# Reshaping an antibody Fv against a predicted bacterial transcriptional regulator

A glycine near the end of a helix marked this site, leaving bare backbone beside a bulky tyrosine. It belonged to a predicted transcriptional regulator from bacteria, which an antibody Fv faced mainly with its heavy-chain loops.

Target: MYFDQKEFGKRLKEIRMVHGLTQEKLAEELNISWDHLSKIERGARSCSIDLLIAISGYFGVSTDYLLTGKEMSKERNRILSVIRDLTEIAQSL

Starting Fv: VH: QVQLQESGPGLVKPSETLSLTCTVSGGSVSLHYLSWIRQPPGKGLEWIGYIFLGRIINYNPSLKSRVTISVDTAKNQFSLNLNSVTAADTAVYYCARDTFIPLSFPYQTRLMDVWGQGTPVTVSS VL: DIVMTQSPLSLPVTPGEPASMSCRSSQSLLGVDGNSRLDWYLQKPGQSPQLLIYLASTRFSGVSDRFSGSGSGTNFTLKISRVEAEDVGVYYCMQLSPRSATFGPGTKVDIK

In silico complex, binder last:
């Protein structure tokens, strides 16, 4: 199992366009550079865990969909929840 | 069960900065939208703004020039600073934390379902 | 900027009878998932607001089935099938979007 960076970028682009947002506007909303967002959508750059969670919360779309395009098992969802918690702890250090 | 409690001075002089803190117990400030809302005496609720992940911040346009919302994850708190207050800023101030809930895949929504008790603040000389 | 309006602003009621109030938004609240991002709150006297209804029609956990929400887009209704004394307070609708939240002015429900 591996993360498909190009498919992630395509799903993010789709969601952005359905919400009527330009790349520049979404980058402003997520507090990232326009260049960073453009590269993520093209699959030229990976998305950090923090940014994944931000995108999920901003659009109201599950991290399962963003990462895989599919609804995942309870075990995988539990693992992603733990990763989110660990990321928060690391950021507070 | 998550509880929120506002704290700060109940009286602030005009032109000074109003500073309030919301302490979260039984849950976390992390990975949630954190909001401030106020209610002037005898009037309705007015959303002040939110912060999410220390990264996504939006304020009510009418207050944006004077407002800062911040998070202290180590203390499990978030705060409101409102600069240059006047009598019009007299209100009960509420903090709130939302919860994400799943809908039909892939959608989810957020609910502003947990509120503090509110803390009255009077702006007077 | 989204403007929220509510009517009536004051709603005197008799216990045991139904009550109905409306909320309107200046822009469609319909999301890409087909749901309208409109929530209803009750603020009882001396208390903080409490969530009743989210996504226009879904009751929050623990809320009595006497409360029902309906509507989509720009026009929304909250109904109480049989008013009880503890239903007294101010009812607010709220739009919740990625960028903002906006409350309506409130409908004050009071016993005649």
């Amino acid at each position: 199992m591996y993360f498909d960076q190009k498919e992630f970028g395509k799903r993010l682009k789709e969601i952005r366009m359905v919400h009527g947002l330009t790349q520049e506007k979404l980058a402003e909303e997520l507090n990232i550079s326009w260049d960073h967002l453009s590269k993520i959508e093209r699959g030229a750059r990976s998305c950090s865990i923090d940014l994944l969670i931000a995108i999920s919360g901003y659009f109201g779309v599950s991290t399962d969909y963003l990462l895989t395009g599919k609804e995942m098992s309870k075990e995988r969802n539990r693992i992603l929840s733990v990763i989110r918690d660990l990321t928060e702890i690391a950021q507070s250090l | 069960q998550v509880q929120l409690q506002e704290s700060g001075p109940g009286l602030v002089k005009p032109s000074e900065t109003l500073s309030l803190t919301c302490t979260v117990s039984g849950g976390s400030v992390s990975l949630h939208y954190l909001s401030w809302i106020r209610q002037p005496p005898g009037k309705g609720l007015e959303w002040i703004g939110y912060i999410f992940l220390g990264r996504i911040i939006n304020y009510n346009p009418s207050l944006k020039s004077r407002v800062t919302i911040s998070v202290d994850t180590a203390k499990n708190q978030f705060s409101l600073n409102l600069n240059s207050v006047t009598a019009a800023d007299t209100a009960v101030y509420y903090c709130a934390r939302d919860t994400f809930i799943p809908l039909s895949f892939p959608y989810q929504t957020r609910l502003m379902d947990v509120w503090g008790q509110g803390t009255p603040v009077t702006v007077s000389s | 900027d989204i403007v929220m309006t509510q009517s009536p602003l004051s709603l005197p009621v008799t216990p045991g009878e139904p009550a109905s109030m409306s909320c309107r938004s200046s822009q469609s609240l319909l999301g890409v998932d087909g749901n309208s991002r409109l929530d209803w709150y009750l603020q009882k006297p001396g208390q903080s607001p409490q969530l009743l209804i989210y996504l226009a029609s879904t009751r929050f956990s623990g809320v009595s089935d006497r409360f029902s929400g309906s509507g989509s887009g720009t026009n929304f209704t909250l109904k109480i099938s049989r008013v009880e004394a503890e239903d007294v307070g101010v009812y607010y609708c709220m739009q919740l979007s990625p960028r903002s939240a906006t409350f309506g002015p409130g409908t004050k429900v009071d016993i005649k």

Numbering runs sequentially along each chain, not by an antibody scheme. Every structure was predicted, and every outcome came from comparing computed interfaces rather than from measurement.

## 1. Heavy-chain L31A

In CDR-H1, L31 rested against target I53 and R84. The alanine variant scored below the starting design. A31 kept no stable contact, probably because a methyl group could not reach that surface.

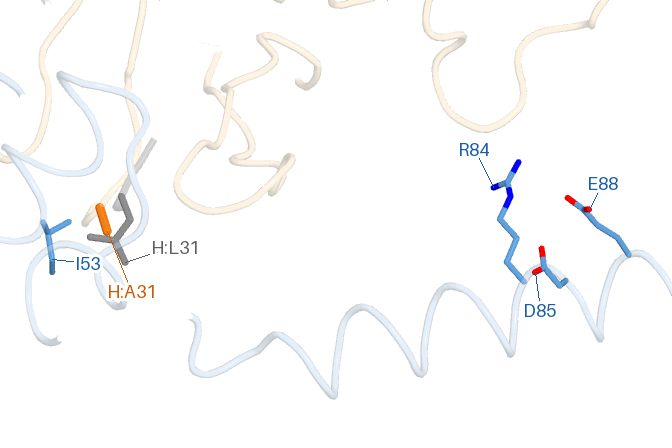
Heavy-chain L31A near target I53 and R84, with the old side chain gray, the new one orange and target residues blue. Here and below, any dashes link polar atoms that lie close in one sampled model; the text goes by what most predictions agree on, which may be fewer bonds.

## 2. Heavy-chain Y33W

Y33, also in CDR-H1, covered target G57 and hydrogen-bonded to its backbone. Tryptophan was predicted to be tolerated but was not kept. It still covered G57 without the bond, suggesting that the ring mattered more than the hydroxyl.

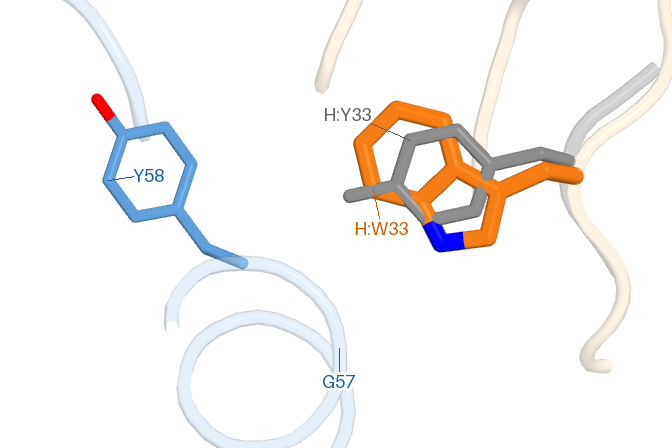
Heavy-chain Y33W beside target G57 and Y58.

## 3. Heavy-chain S28Q/F52I

S28 in CDR-H1 hydrogen-bonded to target E88, while F52 in CDR-H2 lay on target A54 and G57. This variant scored far below the start. It could not be placed reliably on the target, so contacts offered no explanation.

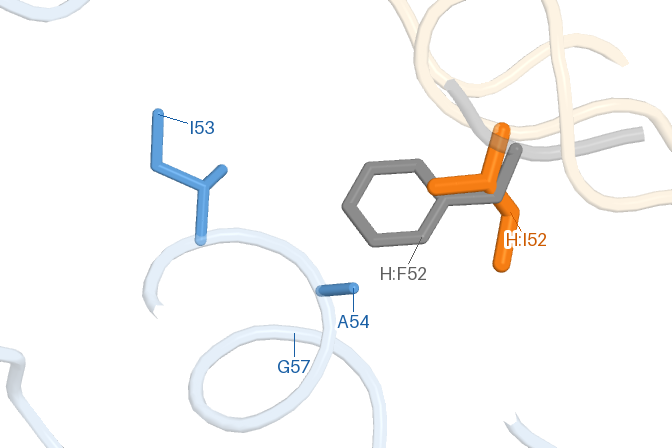
Heavy-chain F52I, laid onto the earlier pose, near target I53, A54 and G57.

## 4. Heavy-chain I56L/N58K

In CDR-H2, I56 sat among target L30, A54 and Y58, and N58 only grazed target E29. Predicted affinity rose, making this the running best. L56 retained the hydrophobic contacts, and K58 formed a salt bridge with E29. That charge pair was a plausible cause, though neither mutation was tested alone.

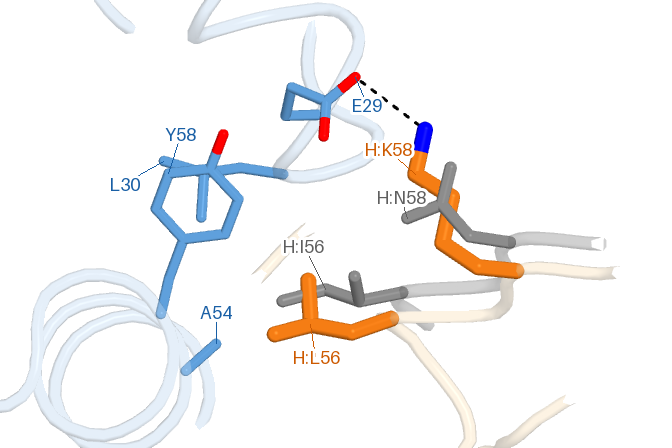
Heavy-chain I56L/N58K with target E29, L30, A54 and Y58.

## 5. Heavy-chain F105Y

F105 in CDR-H3 leaned on target Y65 and the loop residues G69, K70 and E71. Tyrosine underperformed the running best in silico. It stayed against Y65 and bonded to its backbone but left the loop, so accommodating the hydroxyl may have cost useful packing.

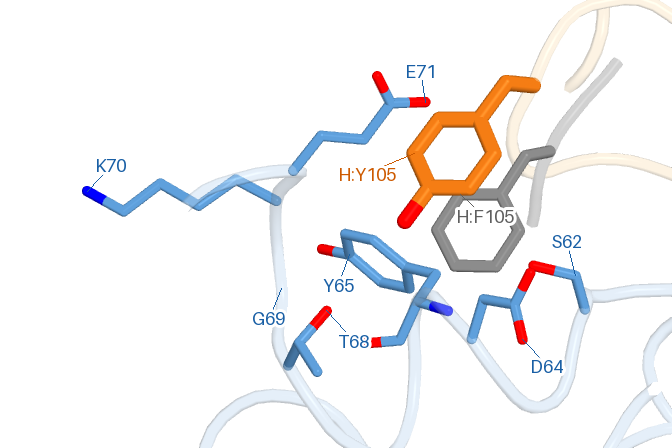
Heavy-chain F105Y near target Y65, G69, K70 and E71.

## 6. Heavy-chain L31F

In the running best, L31 touched only target I53. Phenylalanine scored about level and was not adopted. It met the same residue, and heavy-chain H32 gained a hydrogen bond to target E88. Given the alanine result, reaching the target seemed to matter, while extra bulk added little.

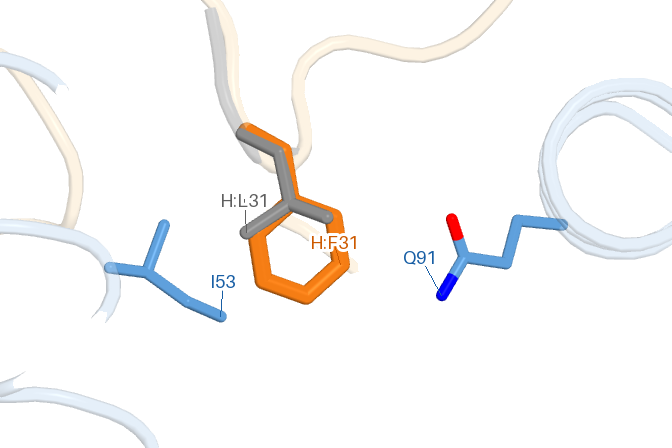
Heavy-chain L31F near target I53 and Q91, with the old binder laid onto the new pose.

## 7. Heavy-chain Y33F

This mutation removed the hydroxyl linking Y33 to the backbone of target G57. It was predicted to be advantageous and was carried forward. F33 still covered the glycine, and heavy-chain F52 picked up contact with target A54. Perhaps the hydrogen bond had never repaid the cost of taking a polar group out of water.

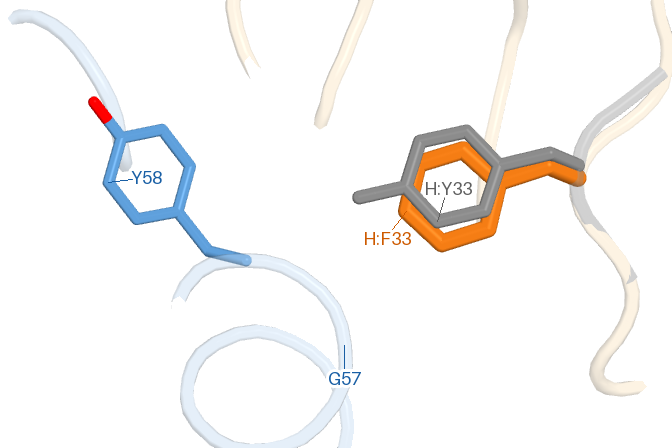
Heavy-chain Y33F beside target G57 and Y58.

## 8. Heavy-chain L56D/light-chain R37H

Heavy-chain L56 occupied the patch formed by target L30, A54 and Y58, whereas light-chain R37 in CDR-L1 had no consistent partner. Predicted affinity fell sharply. D56 merely brushed target E29 and Y58, heavy-chain R55 lost its packing against target L30 and L51, and H37 remained unengaged. A carboxylate on a hydrophobic patch beside a glutamate was the likelier problem, although the light-chain mutation could have contributed.

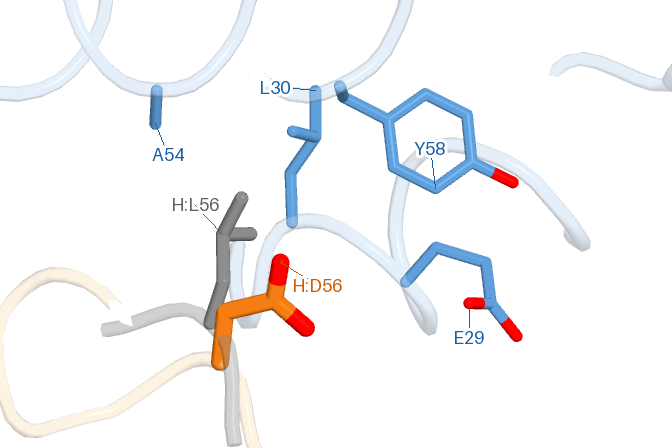
Heavy-chain L56D with target E29, L30, A54 and Y58.

## 9. Heavy-chain L53I/F100T

L53 in CDR-H2 contacted target I53 and A54, and F100 in CDR-H3 touched target G57. The pair outperformed the running best in silico and replaced it. The new isoleucine also reached target D50, while T100 made no lasting contact. Nearby, heavy-chain R55 gained a salt bridge with D50, and heavy-chain K58 bonded to the backbone of target E29. CDR-H2 appeared better seated, but either mutation could have allowed that.

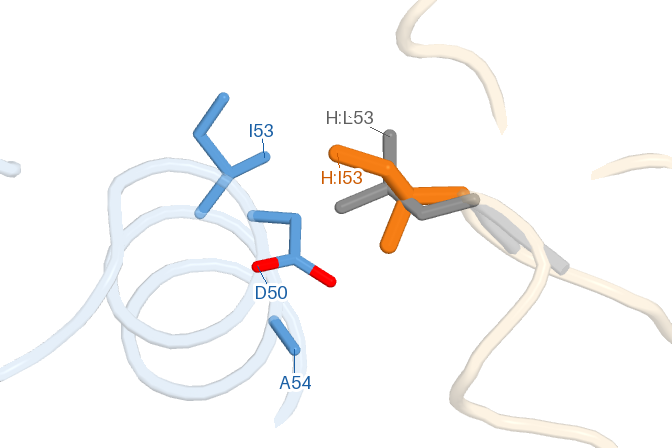
Heavy-chain L53I near target D50, I53 and A54, with the old binder laid onto the new pose.

## 10. Heavy-chain Q108F/D113N

In CDR-H3, Q108 hydrogen-bonded to target S56 and the backbones of G60 and V61, while D113 had no regular target contact. Predicted affinity was essentially unchanged, and the running best stood. F108 kept the main-chain bond to G60 and lay across target S56, G60, V61 and S62. Added packing may have offset the lost polar contacts, which included the bridge from heavy-chain R55 to target D50.

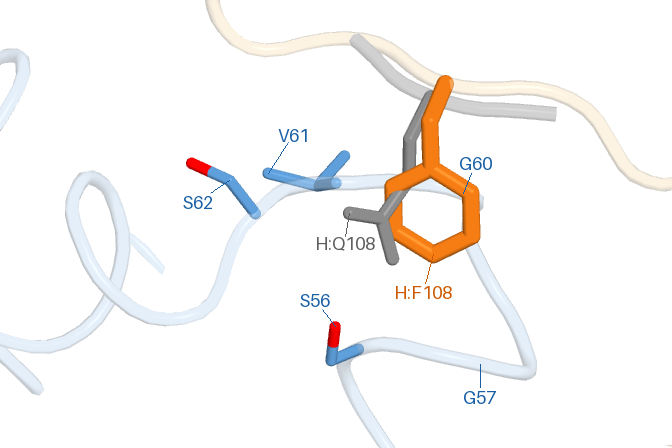
Heavy-chain Q108F with target S56, G60, V61 and S62.

## 11. Heavy-chain F33Y/Q108K

F33 covered target G57, and Q108 engaged target S56, G60 and V61. Together, the mutations were predicted to be damaging. Y33 recovered its backbone bond to G57, K108 lacked the bond to V61, and heavy-chain F52 slipped off target A54. The loss agreed with variant 7's preference for phenylalanine, leaving the lysine's share uncertain.

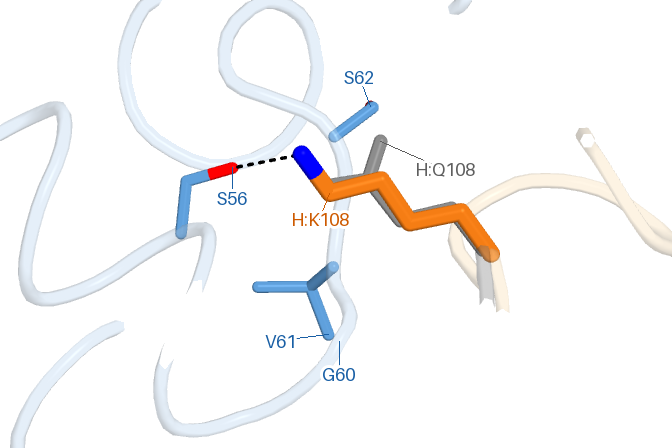
Heavy-chain Q108K with target S56, G60, V61 and S62.

## 12. Heavy-chain R55I/L111I

R55 in CDR-H2 lay along target L30, L51 and A54, bonded to the N31 backbone and paired with D50. L111 in CDR-H3 had no persistent contact. The variant scored on a par with the running best and was set aside. I55 packed against target L30, D50 and A54 and bonded to N31 through its own backbone, suggesting that the salt bridge was dispensable if packing remained.

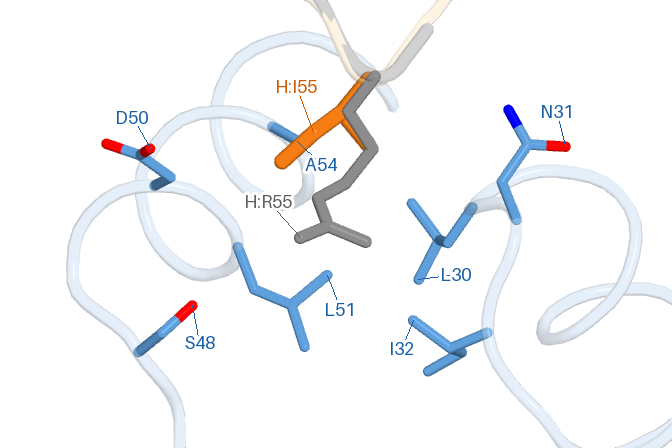
Heavy-chain R55I near target L30, N31, D50 and A54.

## 13. Heavy-chain F52V/I53H

Both CDR-H2 residues pressed on target I53 and A54, with the isoleucine also touching target D50. This combination underperformed badly in silico. V52 scarcely reached the target, H53 hydrogen-bonded to target D50 and E88, and heavy-chain R55 lost its salt bridge and much of its packing. The new polar bonds apparently could not replace hydrophobic coverage of the helix.

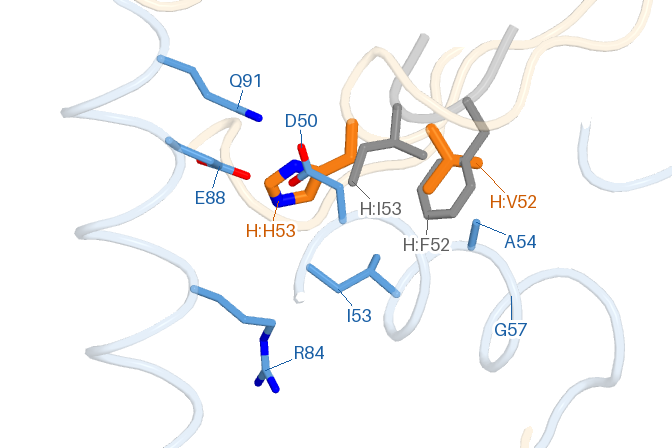
Heavy-chain F52V/I53H with target D50, I53, A54 and E88.

## 14. Heavy-chain L56W/Q108Y

L56 nestled among target L30, A54 and Y58, while Q108 held target S56, G60 and V61. With both enlarged, predicted affinity fell steeply. Y108 remained well engaged, but W56 abandoned L30 and A54 to lie on target G57 and Y58, and heavy-chain R55 again lost contacts. Since variant 10 had accommodated a ring at 108, an oversized tryptophan was the stronger suspect.

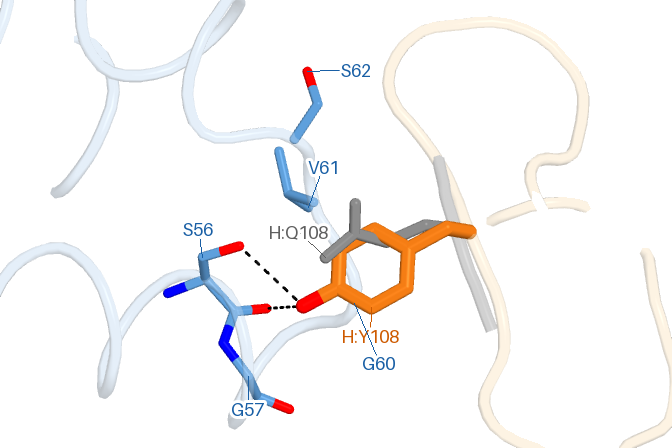
Heavy-chain Q108Y with target S56, G57, G60, V61 and S62.

## 15. Heavy-chain I53H/F105Q

Heavy-chain I53 met target D50, I53 and A54, and F105 rested on target Y65, K70 and E71. The variant scored below the running best. H53 bonded to D50 but lost A54, while Q105 bonded to target S62 but lost Y65. Either exchange of packing for a hydrogen bond could have been responsible.

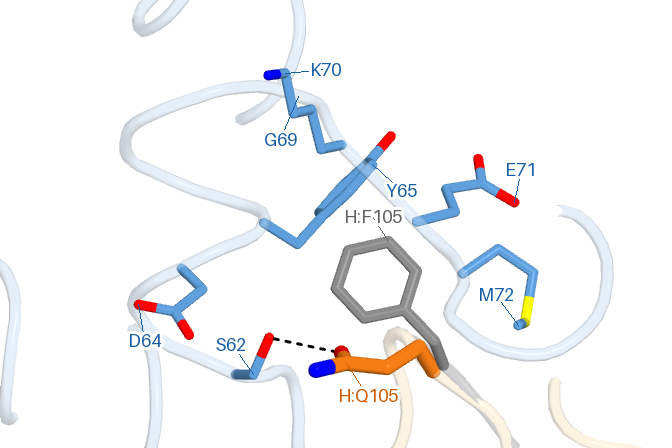
Heavy-chain F105Q near target S62, Y65, E71 and M72.

## 16. Heavy-chain F52Y/L56H

F52 lay against target I53 and A54, and L56 against target L30, A54 and Y58. The pair was predicted to be severely damaging. Y52 kept its contacts and added a bond to the target I53 backbone, but H56 retained only L30, and heavy-chain R55 lost its packing. Uncovering the hydrophobic patch probably hurt, though the tyrosine could not be cleared.

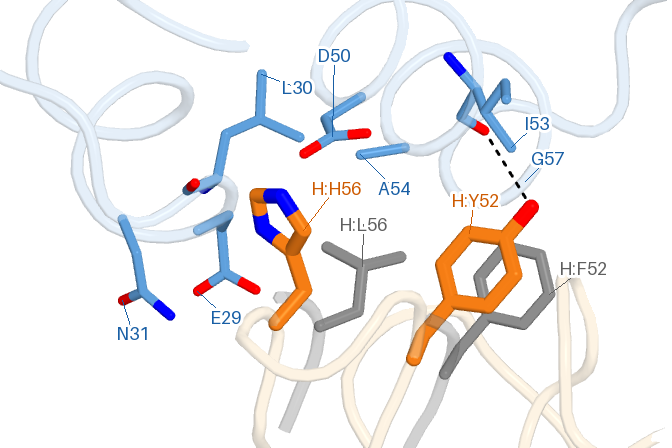
Heavy-chain F52Y/L56H with target L30, I53 and A54.

## The final design and what the target asks for

Variant 9 was the overall best. Carrying heavy-chain Y33F/L53I/I56L/N58K/F100T and an unchanged light chain, it scored far above the start.

Final Fv: VH: QVQLQESGPGLVKPSETLSLTCTVSGGSVSLHFLSWIRQPPGKGLEWIGYIFIGRLIKYNPSLKSRVTISVDTAKNQFSLNLNSVTAADTAVYYCARDTTIPLSFPYQTRLMDVWGQGTPVTVSS VL: DIVMTQSPLSLPVTPGEPASMSCRSSQSLLGVDGNSRLDWYLQKPGQSPQLLIYLASTRFSGVSDRFSGSGSGTNFTLKISRVEAEDVGVYYCMQLSPRSATFGPGTKVDIK

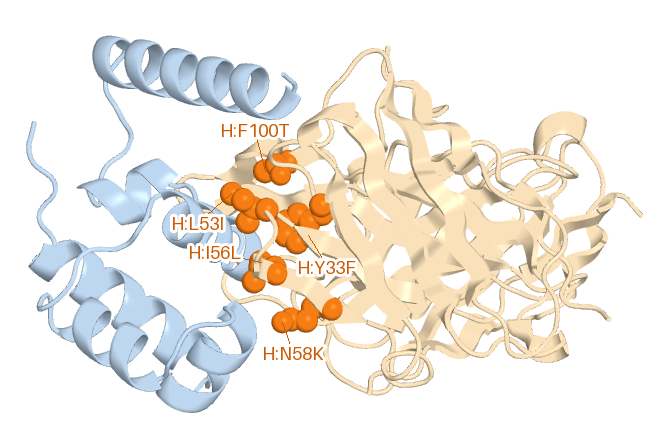
The final complex, with the target pale blue, the binder pale orange and side chains that differ from the start as orange spheres.

The predictions favored hydrophobic coverage of target L30, I53, A54, G57 and Y58. On the heavy chain, that meant leucine or phenylalanine at 31, phenylalanine at 33 and 52, isoleucine at 53 and leucine at 56. At the edge, heavy-chain K58 and light-chain R99 paired with target E29, while heavy-chain 55 accepted arginine or isoleucine.

Along the target's adjoining stretch, the models favored phenylalanine at heavy-chain 105 against Y65. Heavy-chain 106 and 108 made main-chain bonds to target S62 and G60, with glutamine or phenylalanine serving at 108.

They disfavored shortening heavy-chain 31 to alanine or adding a ring hydroxyl at 33 or 105. Paired mutations also argued, less conclusively, against smaller residues at 52, histidine at 53, and charged, polar or oversized residues at 56. A new hydrogen bond was generally a poor predicted trade for existing packing.